# Refining a helical minibinder against dihydroneopterin aldolase

The starting design is a 93-residue minibinder that rests its first and fifth helices against 7,8-dihydroneopterin aldolase, a folate biosynthesis enzyme, here from Actinomycetota.

Target sequence: MSGVADRIALTGLRARGFHGVFPEERRDGQDFVTDVVVHLDVAPAAATDDLSLTVNYAEVAGAVLEVVTGEPVDLIETVAERIARSVLDSQPVAAAVDVTVHKPGAPIEADFADVAVTVSRSRP

Starting binder sequence: SLEFVKFFREFFDRFSGKKYMEKVRKAVKKLLDYLENEENFRKFHEDLKKDPKKAFLKYASLFEDIDEEEVEDEARRMGQFMYNMMEFLERRR

Here is the predicted structure of the unmutated complex.
């Protein structure tokens, strides 16, 4: 299990999207905040200072932004799943990815101020 | 601006373009060439900030014969995607 102990994180990526079950969510949109943790072994890249052997942060951000601004879906579970698949597809060095998607627009005075889901996926 | 254009072109060609209609793909490629000019980029960026769908349609129509009703959903998605990517690259600094 586990020769892969290292990770690279892109945290707090905020973007507007239209996901949700309610008409006002689909019409008006809201901010989603995404955290992505990519699991990999960074040693080869570090040993050779070779950018091609590590994660491309801008491409990970691109994958997140495309899904968040893309075709609306009902569940943030689906958003997180699609981001995870896109990251694994675009970053061959990644052994696994954890994606957390937040909906921070809920009222602070409620029982919760934020709803989030985390999915973890690895290569088949 | 040039950083955005280079990155978006490569990302779009490799990962995103197949998800879009041919007319939209062609419009994006021509729009990216247009955005290599700093003044054009600045104007487009400001228009995207106001209304991403309307901005994409406005500029795409300069380069391709666009039926706005046919591409409305893809224009909204592309406009929002471009704007969010521009903001990400600027804030990373």
């Amino acid at each position: 299990m586990s020769g892969v102990a290292d990770r690279i994180a892109l945290t707090g990526l905020r973007a507007r999207g239209f996901h949700g079950v309610f008409p006002e969510e689909r019409r008006d949109g809201q901010d989603f905040v995404t955290d992505v943790v990519v699991h990999l072994d960074v040693a080869p890249a570090a040993a050779t200072d070779d950018l091609s052997l590590t994660v491309n942060y801008a491409e990970v951000a691109g994958a997140v932004l495309e899904v968040v601004t893309g075709e609306p879906v009902d569940l943030i579970e689906t958003v997180a799943e699609r981001i995870a698949r896109s990251v694994l597809d675009s970053q061959p060095v990644a052994a696994a990815v954890d994606v957390t998607v937040h909906k921070p627009g809920a009222p602070i005075e409620a029982d919760f101020a934020d709803v989030a889901v985390t999915v973890s996926r690895s290569r088949p | 601006s040039l950083e955005f254009v280079k990155f978006f072109r490569e990302f779009f060609d490799r990962f995103s373009g197949k998800k879009y209609m041919e007319k939209v793909r062609k419009a994006v490629k021509k729009l990216l060439d247009y955005l290599e000019n700093e003044e054009n980029f600045r104007k487009f960026h400001e228009d995207l900030k106001k209304d991403p769908k309307k901005a994409f349609l406005k500029y795409a129509s300069l380069f391709e014969d666009i039926d706005e009703e046919e591409v409305e959903d893809e224009a909204r998605r592309m406009g929002q995607f471009m704007y969010n990517m521009m903001e990400f690259l600027e804030r990373r600094r």

The site centers on a target helix running from Ala58 to Thr69. From binder helix 1, Phe7, Phe11 and Phe15 pack against it, while Arg14 and Lys19 form salt bridges with target Glu59 and Glu66. From helix 5, Phe81, Asn84 and Met85 meet target Leu65, Phe88 reaches Leu13 and Ala61, and Arg77 lies against the loop at Gly70 and Glu71.

All structures and outcomes described here are model predictions, untested by experiment. Each variant is built from and compared with the template, meaning the best design up to that point.

## F7Y

Binder Phe7 packs against target Ala58 and Glu59, and F7Y adds a hydroxyl to its ring. The replacement is predicted to destabilize the complex. The variant has no reliable binding pose, so contacts cannot explain the loss, and the starting design remains the template.

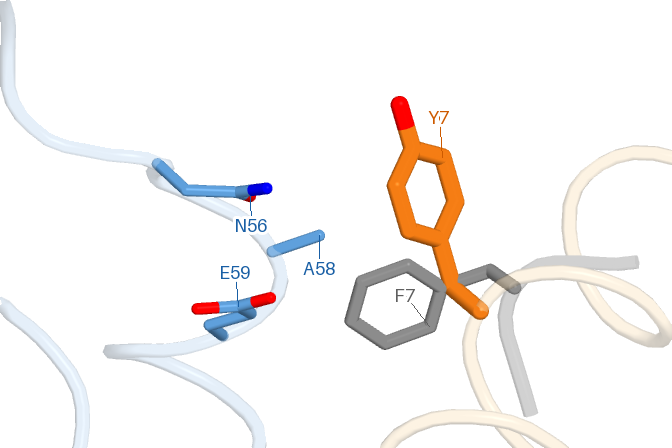
F7Y beside target Asn56, Ala58 and Glu59, with the old side chain in gray, the new one in orange and target residues in blue. The close-ups each come from a single predicted structure, whose polar contacts are dashed; the text goes by what most predictions agree on, which may be fewer bonds.

## F7Y, R76K and F81L

Here F7Y is joined by two replacements in helix 5. Binder Arg76 only grazes target Phe18, Thr69 and Pro72, while Phe81 packs against Leu65 and Glu66.

The combination outperforms the starting design in silico and becomes the template. Tyr7 hydrogen-bonds to the backbone of target Ala58 and Gly62. Lys76 lies against Phe18 and hydrogen-bonds to the backbone of Arg26 and Arg27, and Leu81 touches Leu65 and Thr69. Neighbors shift too: binder Gln80 leaves Thr69 for Arg16 and Phe18, Phe11 trades Glu59 for Glu66, and Asn84 leaves Leu65.

These shifts suggest that the binder seats itself differently. Since F7Y alone was unfavorable, the helix 5 changes probably matter, but their separate contributions are unknown.

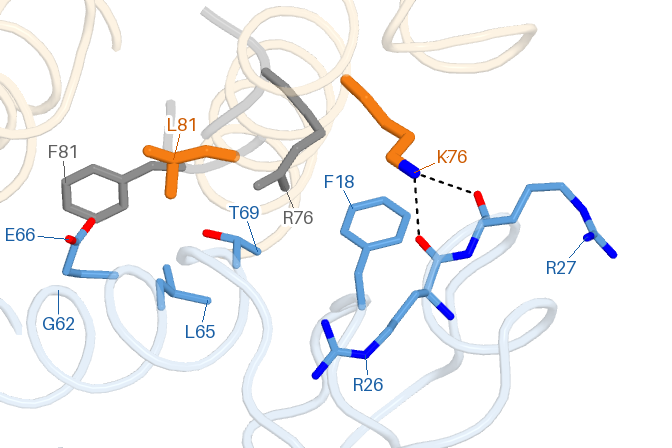
F81L and R76K with target Phe18, Arg26, Arg27, Leu65, Glu66 and Thr69.

## F15A, R77S and N84T

In the new template, binder Phe15 touches target Ala63, and Arg77 lies on Gly70 and Glu71. Asn84 packs against Ala15 and hydrogen-bonds to the backbone of Arg16.

Replacing all three is predicted to destabilize the complex severely, and the variant is dropped. No dependable pose emerges. Losing an aromatic ring, a long cationic chain and an amide together plausibly removes too much contact, though no single replacement can be blamed.

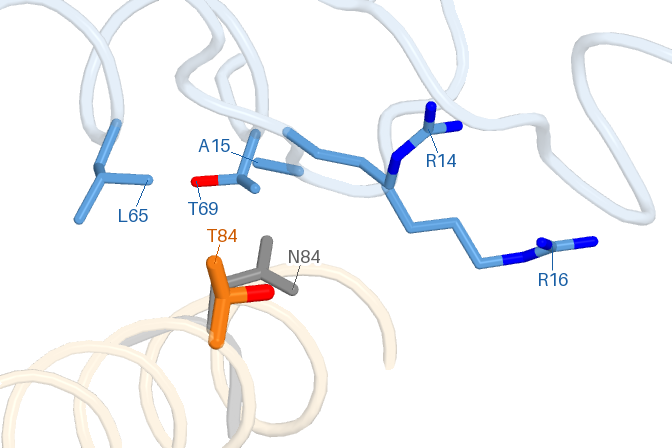
N84T, with the variant laid onto the earlier design's pose, near target Arg14, Ala15, Arg16, Leu65 and Thr69.

## F11L, S16Y and K76M

Binder Phe11 covers target Gly62 and Glu66, Ser16 brushes Glu66, and Lys76 contacts Phe18 and the backbone of Arg26 and Arg27.

In silico, this variant underperforms by a wide margin, leaving the template unchanged. Its placement on the target is uncertain. Methionine cannot reproduce lysine's hydrogen bonds, and tyrosine may crowd position 16, but neither effect can be separated from that of F11L.

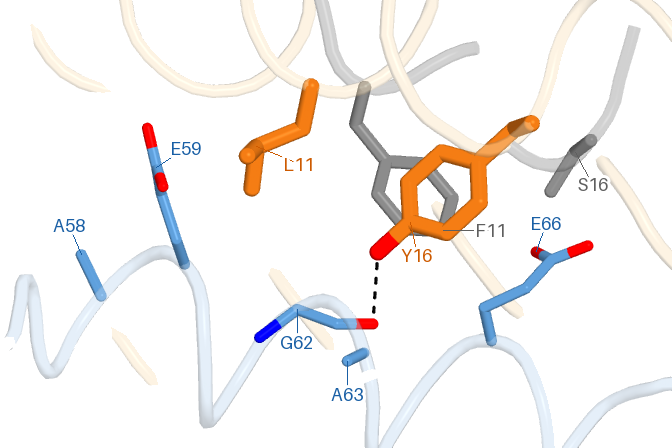
F11L and S16Y facing target Ala58, Glu59, Gly62, Ala63 and Glu66.

## K76R, L81F and M85L

Two of these replacements restore starting residues, exchanging binder Lys76 at target Phe18, Arg26 and Arg27, and Leu81 at Leu65 and Thr69. The third alters Met85, which also touches Leu65.

A large destabilization is predicted, with no trustworthy pose, so the template stays. The result agrees with a preference for Lys76 and Leu81 alongside Tyr7, although M85L could also be responsible.

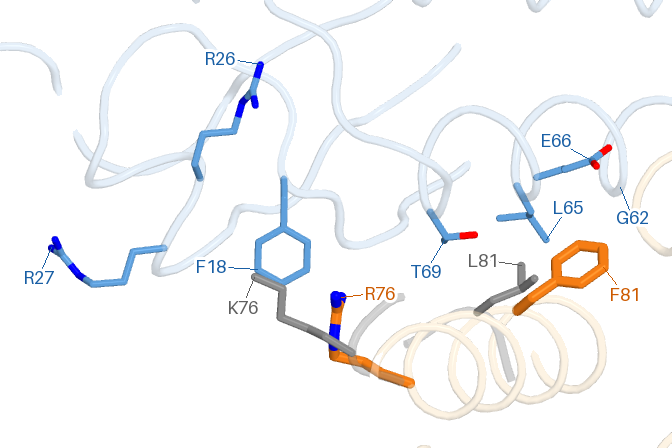
L81F and K76R shown against target Phe18, Arg26, Arg27, Leu65, Glu66 and Thr69.

## Q80N

Binder Gln80 packs against target Arg16 and Phe18. Q80N keeps its amide but shortens the side chain by one methylene.

The variant greatly underperforms the template in silico and is set aside. Asn80 still touches Phe18 but no longer Arg16. Binder Lys76 also loses its hydrogen bond to Arg27, and Arg77 its packing on Glu71. Glutamine's reach appears to help hold this whole stretch of helix 5 in place.

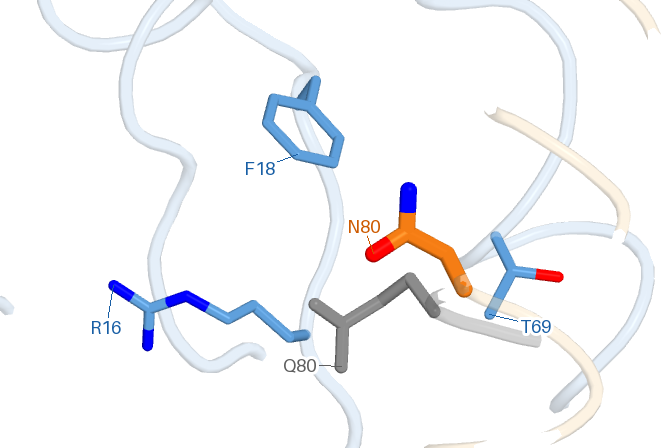
Q80N next to target Arg16, Phe18 and Thr69.

## F15L, K76E and R91Q

Binder Phe15 rests on target Ala63, Lys76 engages Phe18 and the backbone of Arg26 and Arg27, and Arg91 makes glancing contact with target Arg14.

Together, the replacements are predicted to destabilize the complex strongly, and none is kept. Without a credible pose, the cause is open. One candidate is K76E, since a carboxylate cannot donate hydrogen bonds to backbone carbonyls as lysine can. The smaller side chain at position 15 may also cost packing.

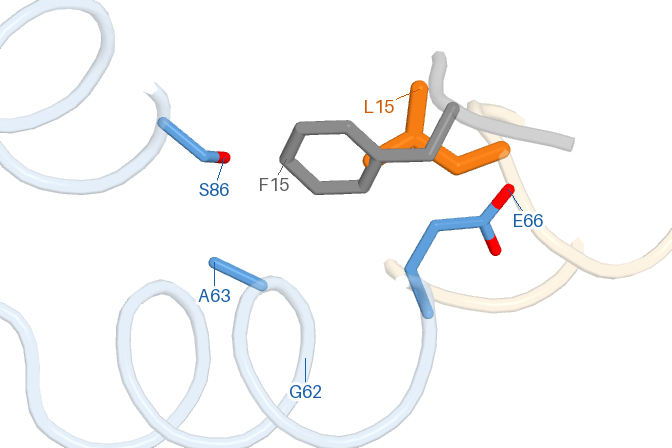
F15L near target Gly62, Ala63, Glu66 and Ser86.

## Q80E

Q80E preserves the length of binder Gln80, which lies against target Arg16 and Phe18, but turns its amide into a carboxylate.

This variant falls far below the template in silico and is discarded. A nearby arginine might seem to invite an acid, yet no convincing pose forms. Partly burying a charge beside Phe18 may be too costly. Taken with Q80N, the result suggests that both length and neutrality matter here.

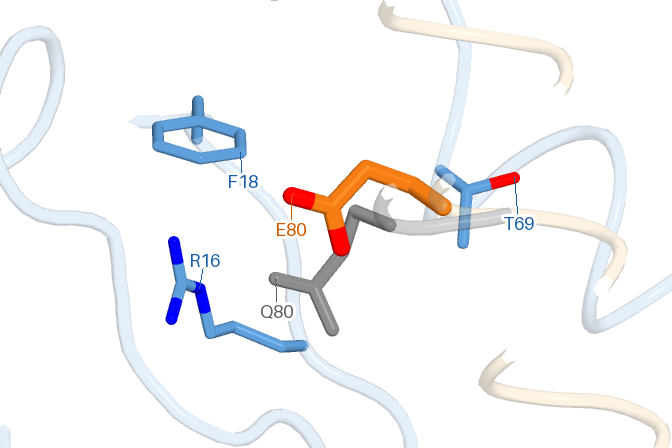
Q80E alongside target Arg16, Phe18 and Thr69.

## F88L

Binder Phe88 spans a hydrophobic patch formed by target Leu13, Ala61 and Leu65. F88L substitutes a smaller nonpolar side chain.

The replacement is predicted to destabilize the complex, so Phe88 stays. Leu88 only skims the same residues, and binder Tyr7 loses its hydrogen bond to Gly62. The patch seems to need the size of the ring as well as its hydrophobicity.

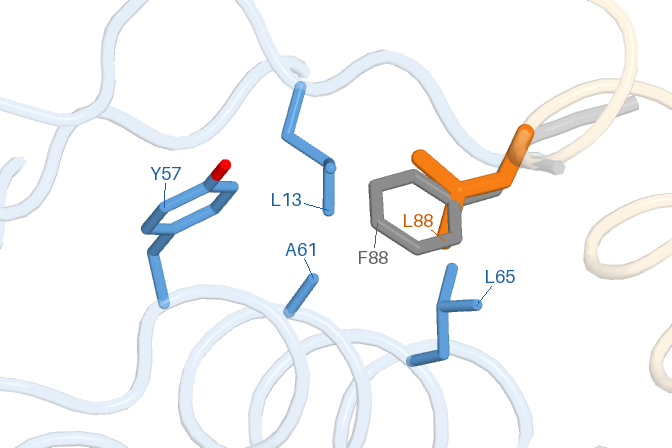
F88L over target Leu13, Tyr57, Ala61 and Leu65.

## E10M

Binder Glu10 has no persistent target contact in the template, though in the starting design it sat near the like charge of target Glu59.

E10M is predicted to stabilize the complex and is carried forward. Met10 touches Glu59 only lightly, so new packing explains little. More likely, the benefit comes from removing a negative charge near an acidic part of the target.

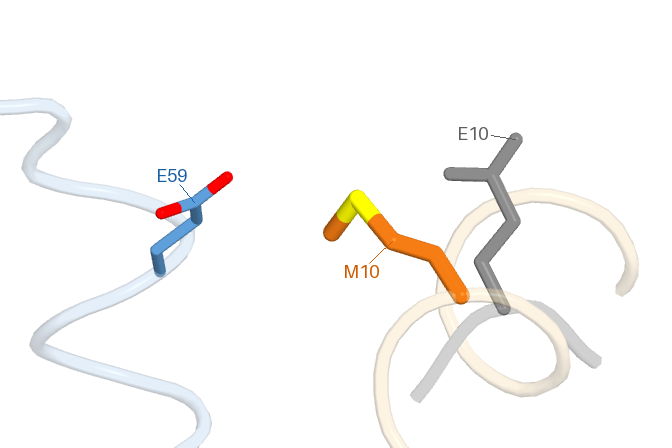
E10M opposite target Glu59.

## S16A

In the template that now includes Met10, binder Ser16 packs against target Glu66. S16A removes its hydroxyl.

The alanine variant underperforms in silico, and serine is retained. Ala16 makes no lasting contact with the target. The hydroxyl, which hydrogen-bonded to Glu66 in the starting design, probably makes a better neighbor for that carboxylate than a bare methyl group does.

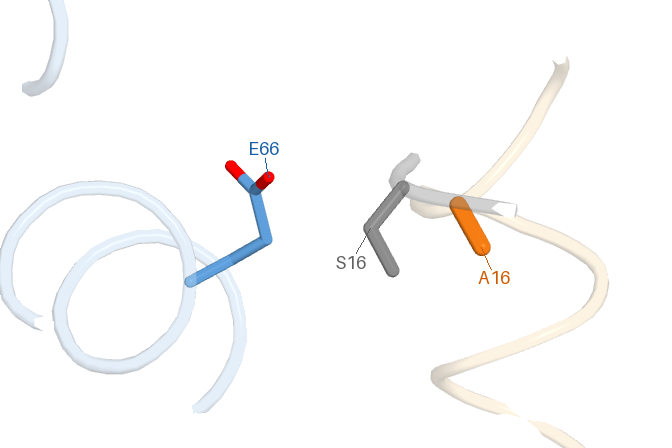
S16A beside target Glu66.

## F11V

Binder Phe11 lies over target Gly62 and Glu66. F11V exchanges its ring for a short, branched hydrocarbon.

This variant outperforms the template in silico and takes its place. Val11 touches only Gly62, but binder Met10 now packs against Glu59, and Phe15 gains contact with Gly62. Glycine leaves the surface of the target helix exposed, and a compact residue opposite it may let the neighbors settle closer. The earlier F11L came with other replacements, so it does not test this idea.

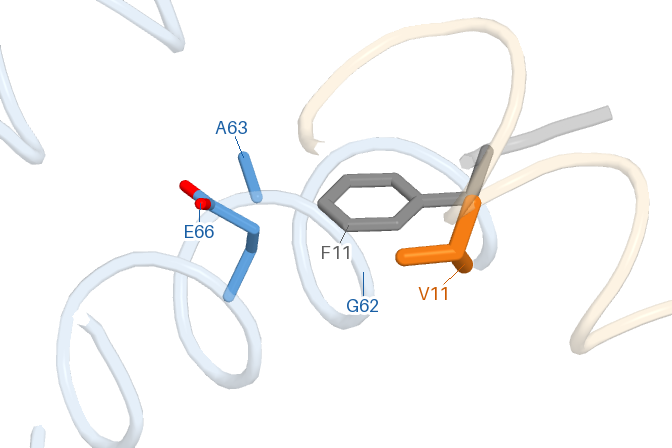
F11V across from target Gly62, Ala63 and Glu66.

## V11N

The newly adopted binder Val11 packs on target Gly62. V11N puts a polar side chain of similar size there.

The predicted destabilization is large, and valine stays. Asn11 hardly reaches Gly62 and Ala63. Binder Arg14 loses its salt bridge to Glu59, Phe15 its packing on Ser90, and Lys19 its packing on Glu66. New contacts from Gln80 and Asn84 to target Thr69 do not compensate. Position 11 evidently needs to be nonpolar as well as compact, perhaps because an amide is poorly solvated there.

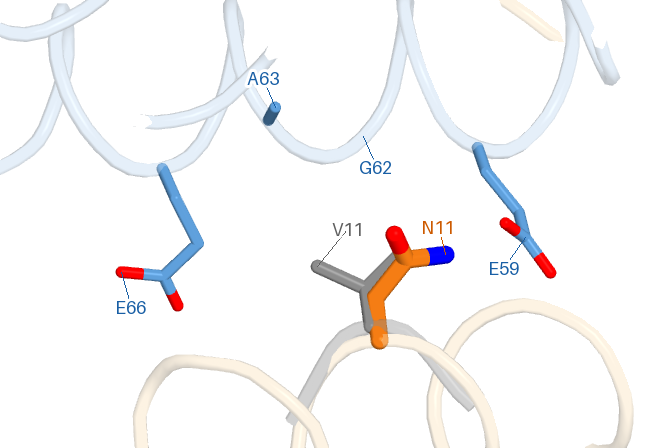
V11N with target Glu59, Gly62, Ala63 and Glu66.

## Y7F

Binder Tyr7 packs on target Ala58 and hydrogen-bonds to the backbone of Ala58 and Gly62. Y7F restores the original phenylalanine.

In silico the two designs perform about equally, and the template keeps tyrosine. Phe7 gives up the hydrogen bonds but packs against Ala58 and Leu65, while binder Arg91 gains a hydrogen bond to the backbone of target Arg14. These gains may offset the loss. The hydroxyl, unfavorable in the starting design and dispensable here, seems to depend on its surroundings for any value it has.

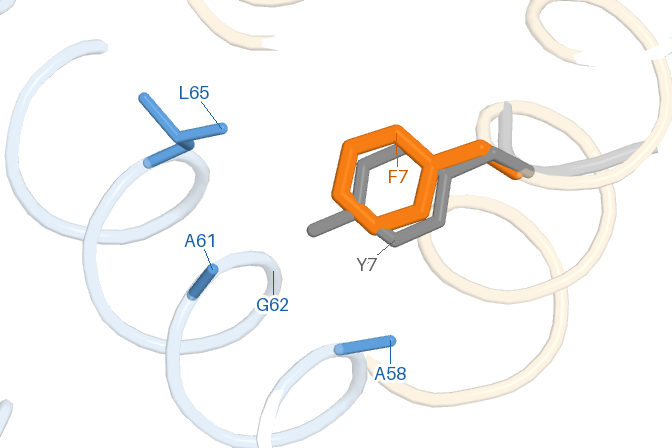
Y7F among target Ala58, Ala61, Gly62 and Leu65.

## N84I

Binder Asn84 fits against target Ala15 and Thr69 and hydrogen-bonds to the backbone of Arg16. N84I makes this position hydrophobic.

The replacement is predicted to destabilize the complex greatly and is not adopted. No well-defined pose remains. Isoleucine cannot hydrogen-bond to the target strand, and its branched shape may fit poorly. The earlier variant containing N84T, also a branched residue, is consistent with this reading.

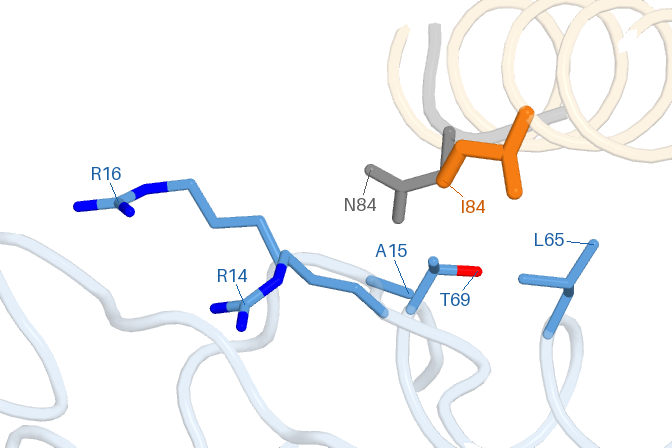
N84I near target Arg14, Ala15, Arg16, Leu65 and Thr69.

## R92T

Binder Arg92, near the end of helix 5, has no regular contact with the target. R92T shortens it and removes its charge.

Predicted stability is essentially unchanged, and the template stands. Thr92 also stays clear of the target, which suggests that this position contributes little to the interface.

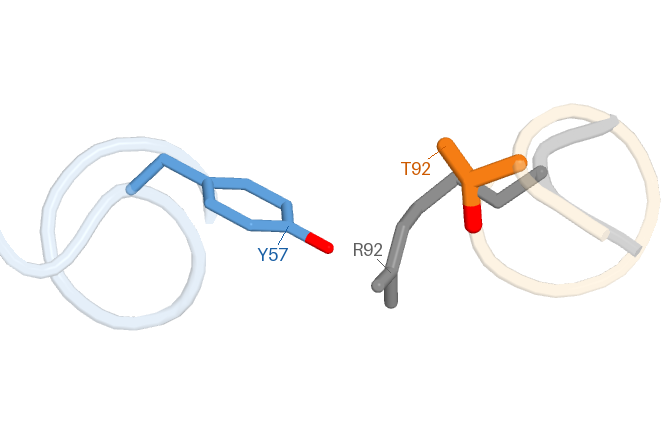
R92T in the vicinity of target Tyr57.

## R77K

Binder Arg77 packs along target Gly70 and Glu71. R77K keeps the positive charge but exchanges the flat guanidinium group for an amine.

The lysine variant underperforms in silico, so arginine is kept. Lys77 still touches Gly70 and even forms a salt bridge with Glu71, but it no longer packs on that residue, and binder Lys19 loses its packing on Glu66. An exposed salt bridge may be worth less than arginine's broader contact with the loop.

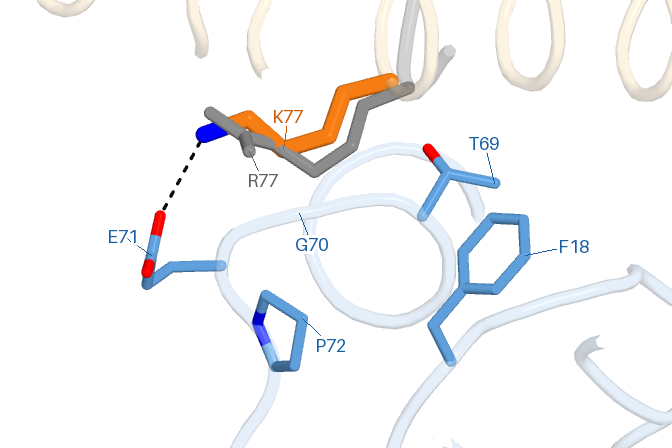
R77K beside target Phe18, Thr69, Gly70, Glu71 and Pro72.

## What the predictions favor at this site

The best design is the F11V variant, which carries F7Y, E10M, F11V, R76K and F81L. It far outperforms the starting design in silico, and its interface is predicted with confidence.

Final binder sequence: SLEFVKYFRMVFDRFSGKKYMEKVRKAVKKLLDYLENEENFRKFHEDLKKDPKKAFLKYASLFEDIDEEEVEDEAKRMGQLMYNMMEFLERRR

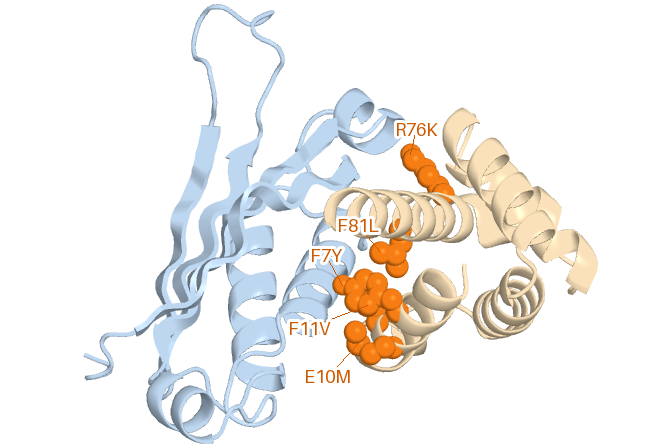
The final complex, with the target in pale blue, the binder in pale orange and side chains that differ from the start as orange spheres.

On binder helix 1, the predictions favor a largely nonpolar face bordered by positive charges. Position 7 takes either tyrosine or phenylalanine against target Ala58 in the final setting. Position 10 prefers methionine to an acid near Glu59, and position 11 a compact hydrophobe over Gly62. Phe15 covers Gly62, Ala63, Glu66 and Ser90, though it was never replaced alone. Binder Arg14 and Lys19 pair with target Glu59 and Glu66, and serine is preferred to alanine at position 16.

On helix 5, they favor closely matched side chains. Gln80 supplies a long, neutral amide at target Arg16 and Phe18, and Asn84 bonds to the strand backbone. Arg77 lies along the Gly70 loop, and Phe88 fills the patch at Leu13, Ala61 and Leu65. Lys76, bonded to the backbone of Arg26 and Arg27, and Leu81, against Leu65 and Thr69, are supported only in combination.

The changes to avoid, by these predictions, are an acid at binder position 10 or 80, a shorter amide at 80, a polar residue at 11, a branched hydrophobe at 84, lysine at 77 and a smaller side chain at 88.